# Mutating a minibinder against the B5 domain of phenylalanine–tRNA ligase

The starting design was an 82-residue helical minibinder that laid its first and fourth helices against its target, the B5 domain of the phenylalanine–tRNA ligase beta subunit from Pseudomonas aeruginosa. Every structure here was predicted, and every verdict on binding came from those predictions, with nothing measured.

Target sequence: PKVAPITLRAERVTQMLGMPLDAAEIVRLLQALELTVVADGEGQWSVGVPSHRFDISLEVDLIEELARLYGYNRLPV

Starting design: SEEEQKNLFRHAIMAAIIGFRTKTPDELVAEAEKEAEKMNEKLKKKLNRFIEALKKYGDGFLSPEQKKEMKKLAVKLVDELN

The two are predicted to dock like this:
Amino acid sequence: PKVAPITLRAERVTQMLGMPLDAAEIVRLLQALELTVVADGEGQWSVGVPSHRFDISLEVDLIEELARLYGYNRLPV
Amino acid sequence: SEEEQKNLFRHAIMAAIIGFRTKTPDELVAEAEKEAEKMNEKLKKKLNRFIEALKKYGDGFLSPEQKKEMKKLAVKLVDELN
Repeated sequence: PKVAPITLRAERVTQMLGMPLDAAEIVRLLQALELTVVADGEGQWSVGVPSHRFDISLEVDLIEELARLYGYNRLPV
Repeated sequence: SEEEQKNLFRHAIMAAIIGFRTKTPDELVAEAEKEAEKMNEKLKKKLNRFIEALKKYGDGFLSPEQKKEMKKLAVKLVDELN
């Protein structure tokens, strides 16, 4: 059972978090969640989500996970 | 500063989204209202749009569809900061 991949844009990550995350950090964090990450042009990835993660279907769901893993206290105030 | 205010807004929105799984709409509203008091009037009004949308739901946790709708609103509101 495959779920359609989610496009993740670095610009949207920056927009939602208020700071950029390094591309390598984004990939590392998503892979730590056992998501498949494939480069999809500059500053953009196609992210595959295992079928058991029903809670991840939108780009913002990925950004939420990035915020959670990166450390909410590290985001700018 | 204006950037600090925008970051307060971003933090309030992201905290709410993270809380959808573990908090009821009433709890989310209370926390968002507390954060709104730290914001200038422009951003407080913007966060109130999110708060009013949350108030439309009942006491229980948000359904998957309700979470999706609130997250779409959240993204729209953050996008409007630019």

On helix 1, Asn7 and His11 lay against the target loop ending in Pro76 and Val77, and Ala15 touched target Tyr72. Met14 sat among target Met16, Glu64, Ala67 and Tyr72, while Arg10 and Arg21 made polar contacts on either side. On helix 4, Val75 and Val78 covered target Met16, Lys71 paired with target Asp61 and Glu64, and Asp79 paired with target Arg12. Each variant was compared with its parent, the best design up to that point.

1. The first variant combined E4W, R10T, R21Y and D79S. Glu4 had grazed target Val77, Arg10 had hydrogen-bonded to the backbone of target Gln15, and Arg21 and Asp79 had formed salt bridges with target Asp55 and Arg12, respectively. With these mutations in place, the binder was predicted to fall far short of the parent. Trp4 settled against target Val77, but the other new residues hardly reached the target. The lost polar contacts probably outweighed the added packing.

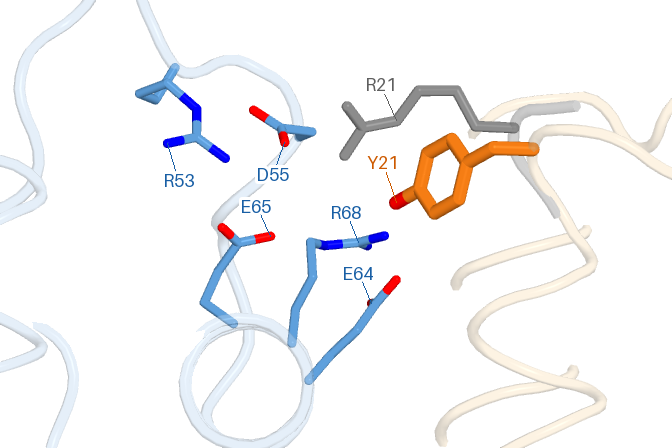
R21Y is shown with the old side chain in gray, the new one in orange, and target Arg53, Asp55, Glu64, Glu65 and Arg68 in blue. These views use one predicted model apiece and draw its polar contacts as dashes; the text follows the consensus of the predictions, so the two can differ.

2. Next came E4F, N7I, R10T and K71R. Glu4 and Asn7 had faced target Val77, Arg10 had held the backbone of target Gln15, and Lys71 had bridged target Asp61 and Glu64. This variant was modelled as a far worse binder than the parent. It could not be placed reliably on the target, so no contacts were available to explain the loss.

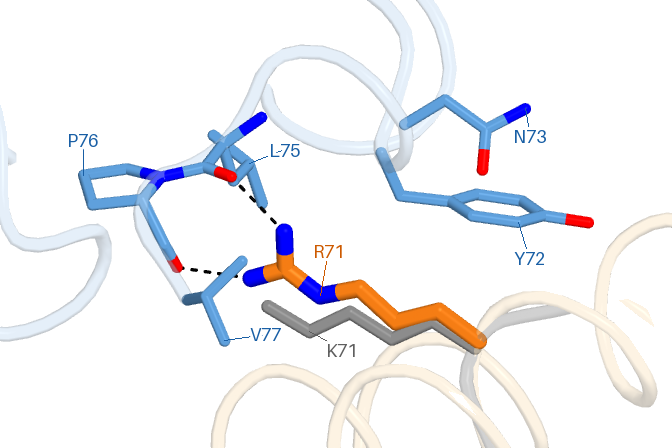
K71R is shown with the old binder laid onto the new pose, alongside target Tyr72, Leu75, Pro76 and Val77.

3. H11Y was tried with K34A, F50L and K72E. Only His11 had made steady contact, lying against target Leu75, Pro76 and Val77 and hydrogen-bonding to target Tyr72 and the Pro76 backbone. My guess from the prediction was that binding stayed about the same, and the parent was kept. Tyr11 rested on target Tyr72 and Val77 without those hydrogen bonds, so gains and losses may have cancelled.

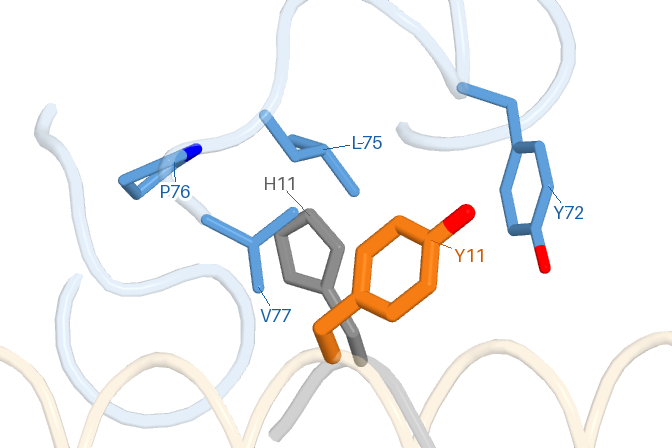
H11Y is shown beside target Tyr72, Leu75, Pro76 and Val77.

4. H11Y was then made alone, replacing the same histidine against the target loop. With it in place, the binder was predicted to slightly outbind the parent, and it became the new parent. Tyr11 packed against target Tyr72 and Val77, and its backbone kept the hydrogen bond to Tyr72. The larger ring plausibly suited this hydrophobic patch, and its earlier companions may together have masked the small benefit.

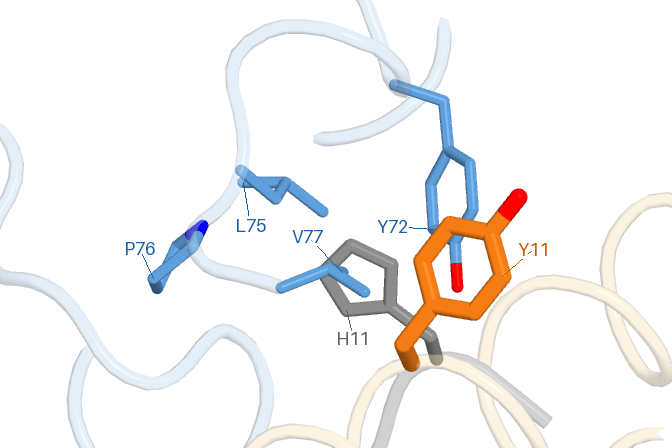
H11Y, made alone, is shown with target Tyr72, Leu75, Pro76 and Val77.

5. Of the residues changed by E4A, A15Q, E35T and M70A, only Ala15 had steadily touched the target, through packing and a backbone hydrogen bond to Tyr72. The variant was computed to be a worse binder than the parent. The new glutamine found no lasting partner, and binder Met14 came away from target Met16 and Ala67. A polar side chain may have suited the aromatic surface poorly, though A15Q was not tested alone.

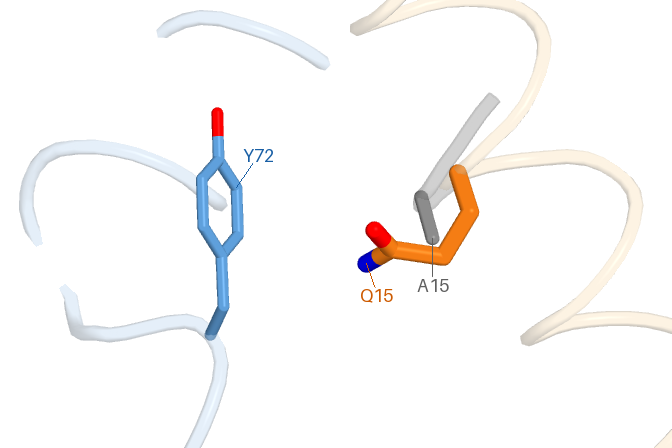
A15Q is shown with target Tyr72.

6. The next set was N7W, R10N, R21E and V78I. Asn7 had touched target Pro76, Arg10 target Gln15 and Gly18, and Val78 target Met16, while Arg21 had paired with target Asp55, Glu64 and Glu65. My reading of the model was that binding weakened greatly. Trp7 spread across the target loops, Asn10 kept the bond to target Gln15, and Ile78 still packed, but Glu21 made no salt bridges. Placing an acid near an acidic patch probably cost more than the tryptophan could repay.

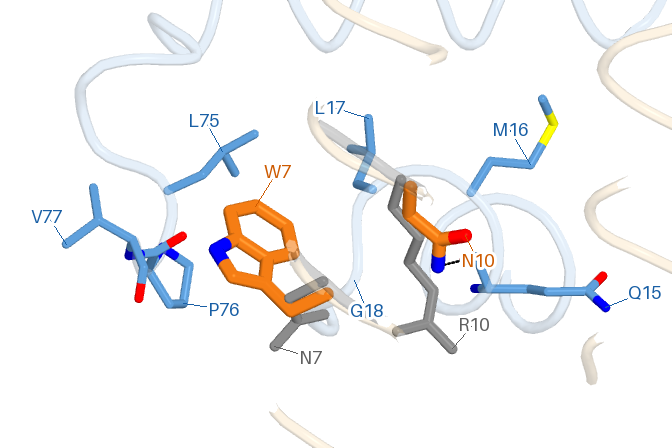
N7W and R10N are shown with target Gln15 through Gly18 and Leu75 through Val77.

7. K34A, E35Y, E37A and N48A changed residues on helices 2 and 3 that had made no steady target contact. With these in place, the binder was predicted to outbind the parent, and all four were carried forward. Tyr35 only brushed target Tyr72, while binder Asn7 and Tyr11 gained packing on target Val77 and Leu75, respectively. The alanines may have steadied the helices, but direct contacts explained little and no single mutation could be credited.

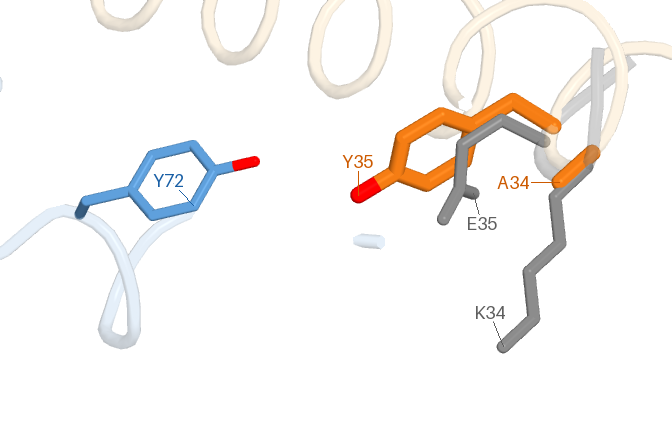
E35Y and K34A are shown with target Tyr72.

8. N7M, A15I, K68Q and D79H followed. Asn7 had touched target Pro76 and Val77, Ala15 target Tyr72, Lys68 target Leu58, and Asp79 target Arg12 and Gln15. In the prediction, this was a much poorer binder than the parent. All the new residues made contact, and Gln68 added a hydrogen bond to target Ser57. However, Met7 missed target Val77 and His79 lacked the salt bridge to target Arg12, either of which may have mattered.

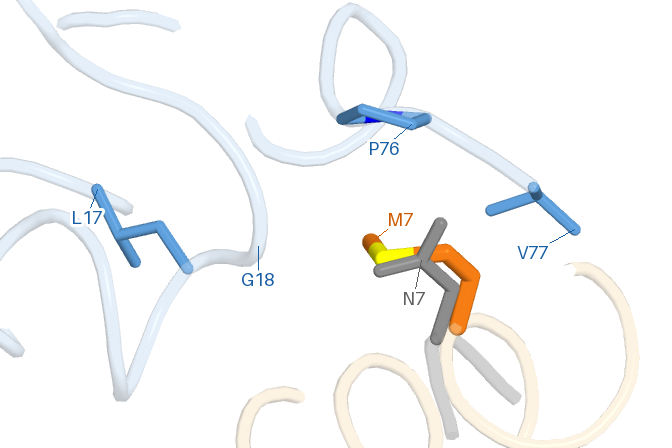
N7M is shown with target Leu17, Gly18, Pro76 and Val77.

9. M70L altered a helix 4 residue that had no regular partner on the target. I took the prediction to mean essentially unchanged binding, and the parent stayed. Leu70 also remained out of the interface, where one hydrophobic side chain could presumably stand in for another.

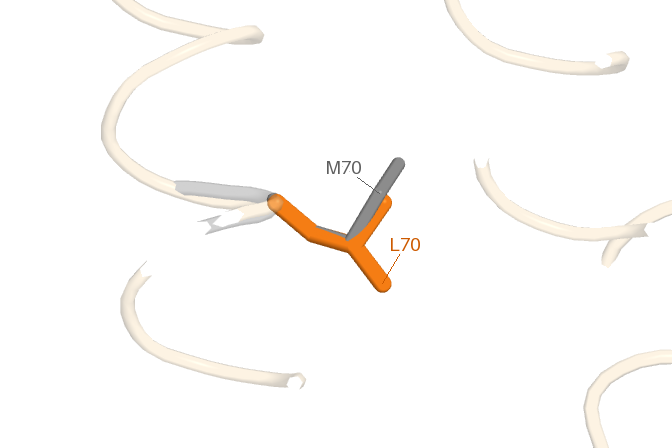
M70L is shown with no target residue close enough to draw.

10. E31D shortened an acidic side chain on helix 2 that had likewise lacked steady target contact. With it in place, the binder was expected to underperform the parent. Asp31 made no lasting contact either, yet binder Ala15 and Ile18 lost their packing on target Tyr72. Aspartate favors helices less than glutamate does, so the effect may have passed through the fold.

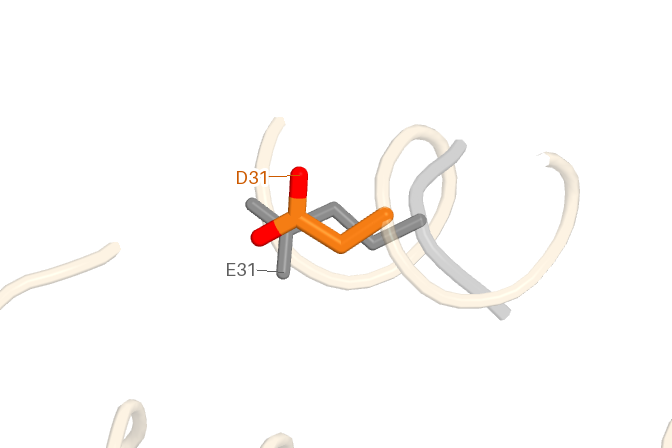
E31D is shown without target residues, none being nearby.

11. Y11W came with Y35V, K68S and V75I. Tyr11 had rested on target Tyr72, Leu75 and Val77, Tyr35 had skimmed target Tyr72, Lys68 had touched target Leu58, and Val75 had covered target Met16 and Val60. The variant was modelled as a far worse binder than the parent. Trp11 and Ile75 kept their partners, but Val35 and Ser68 had none, and binder Asn7 left target Pro76 and Val77. Extra bulk may have shifted the fit, though the cause was not isolated.

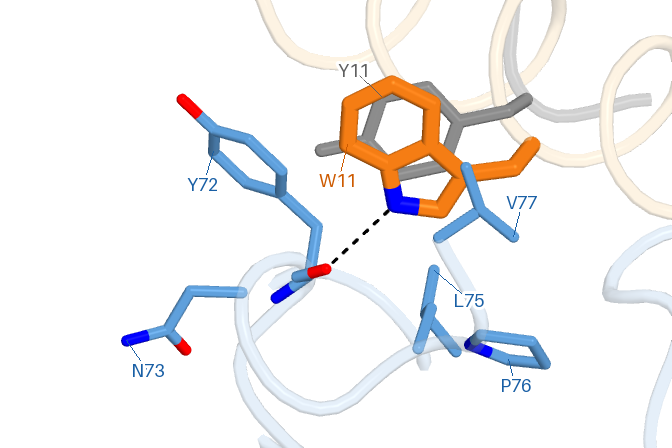
Y11W is shown with target Tyr72, Asn73, Leu75, Pro76 and Val77.

12. Another variant carried E4A, Y35L, N40P and K72L. Glu4 and Tyr35 had lightly touched target Val77 and Tyr72, respectively, Asn40 had sat in a loop outside the interface, and Lys72 had leaned on target Leu58. My guess from the model was that binding hardly changed, so the parent was retained. Leu72 kept the contact with target Leu58, suggesting that it needed no charge, and Leu35 made no steady contact.

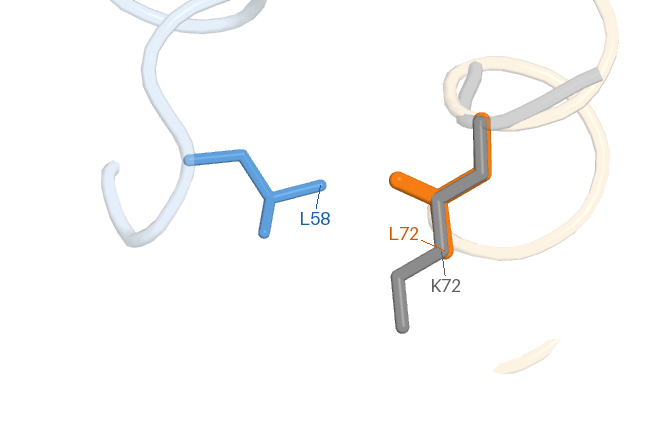
K72L is shown with target Leu58.

13. R10T, Y11M, A15H and V78N all fell within the interface. Arg10 had held target Gln15 and Gly18, Tyr11 and Ala15 had shared target Tyr72, and Val78 had covered target Gln15 and Met16. With these mutations, the binder was predicted to trail far behind the parent. Thr10 packed without the hydrogen bond, Met11 and His15 both missed target Tyr72, and Asn78 scarcely reached the target. Losses on both binding helices probably added up.

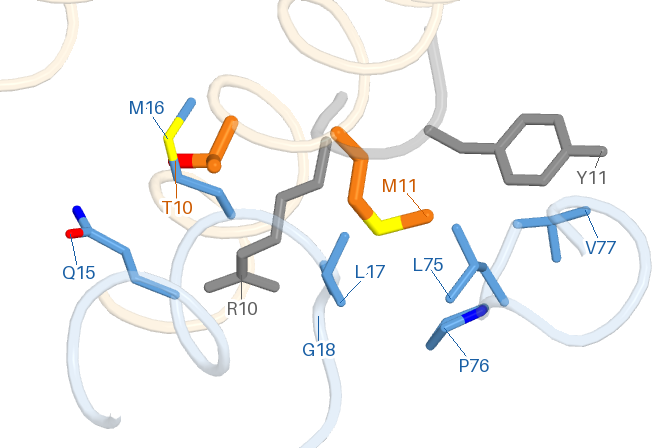
Y11M and R10T are shown with target Gln15 through Gly18 and Leu75 through Val77.

14. L8I changed a helix 1 leucine that had just grazed target Val77. The variant was computed to be a slightly worse binder than the parent. Ile8 lost that touch, and neighboring Asn7 also came off target Val77. Branching close to the backbone may have nudged this part of the helix.

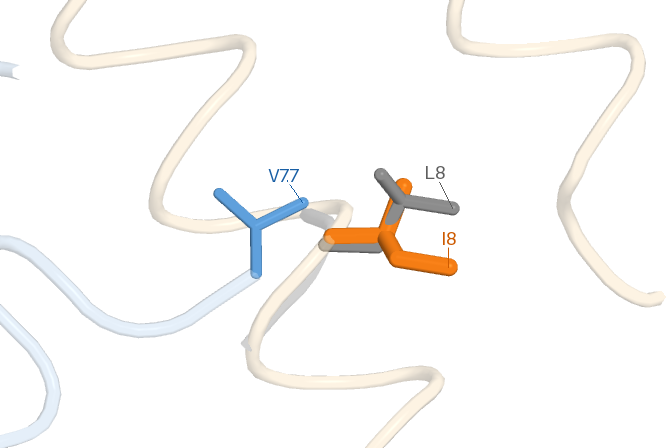
L8I is shown with target Val77.

15. E3Q, A15M, F20M and S63T were made together. Among the old residues, only Ala15 had a steady partner, target Tyr72. My reading of the prediction was that binding strengthened, and all four were kept. Met15 lay against target Tyr72, while binder Ile18 and Arg21 gained contacts with target Glu64. A flexible, nonpolar methionine plausibly suited the aromatic ring, though the other mutations may have contributed.

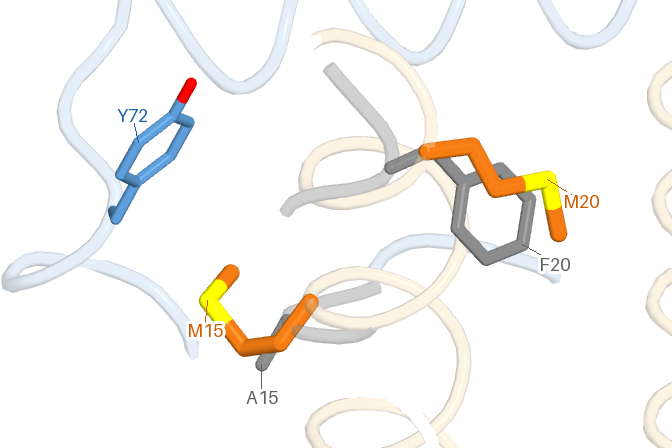
A15M and F20M are shown with target Tyr72.

That variant was the best overall, carrying E3Q, H11Y, A15M, F20M, K34A, E35Y, E37A, N48A and S63T. It was predicted to bind far better than the starting design, with a confidently modelled interface.

Final design: SEQEQKNLFRYAIMMAIIGMRTKTPDELVAEAEAYAAKMNEKLKKKLARFIEALKKYGDGFLTPEQKKEMKKLAVKLVDELN

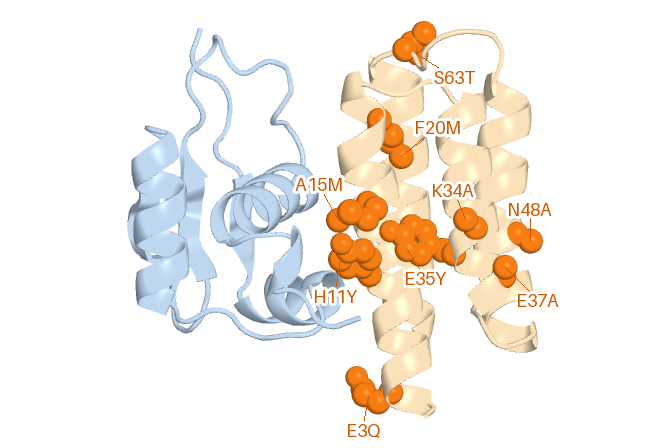
The final complex is shown with the target in pale blue, the binder in pale orange, and side chains that differ from the start as orange spheres.

For this target, the predictions favored a hydrophobic center bordered by charged contacts. On helix 1, that meant tyrosine at position 11 against target Leu75 and Val77, the only gain traced to a single mutation, and nonpolar Met14, Met15 and Ile18 over target Met16, Ala67 and Tyr72. On helix 4, valines at 75 and 78 covered target Met16. Around them, the favored designs kept Asn7 at the target loop, Arg10 at the backbone of target Gln15, Arg21 and Lys71 facing the target's acidic residues, and Asp79 opposite target Arg12.

The predictions disfavored every variant that replaced one of those bordering residues or put glutamine or histidine at binder position 15, although these changes always came with others. Added aromatic bulk did not rescue variants that lost salt bridges. Helices 2 and 3 mattered too: an alanine-rich set of mutations there was favored, whereas aspartate at binder position 31 was a change to avoid.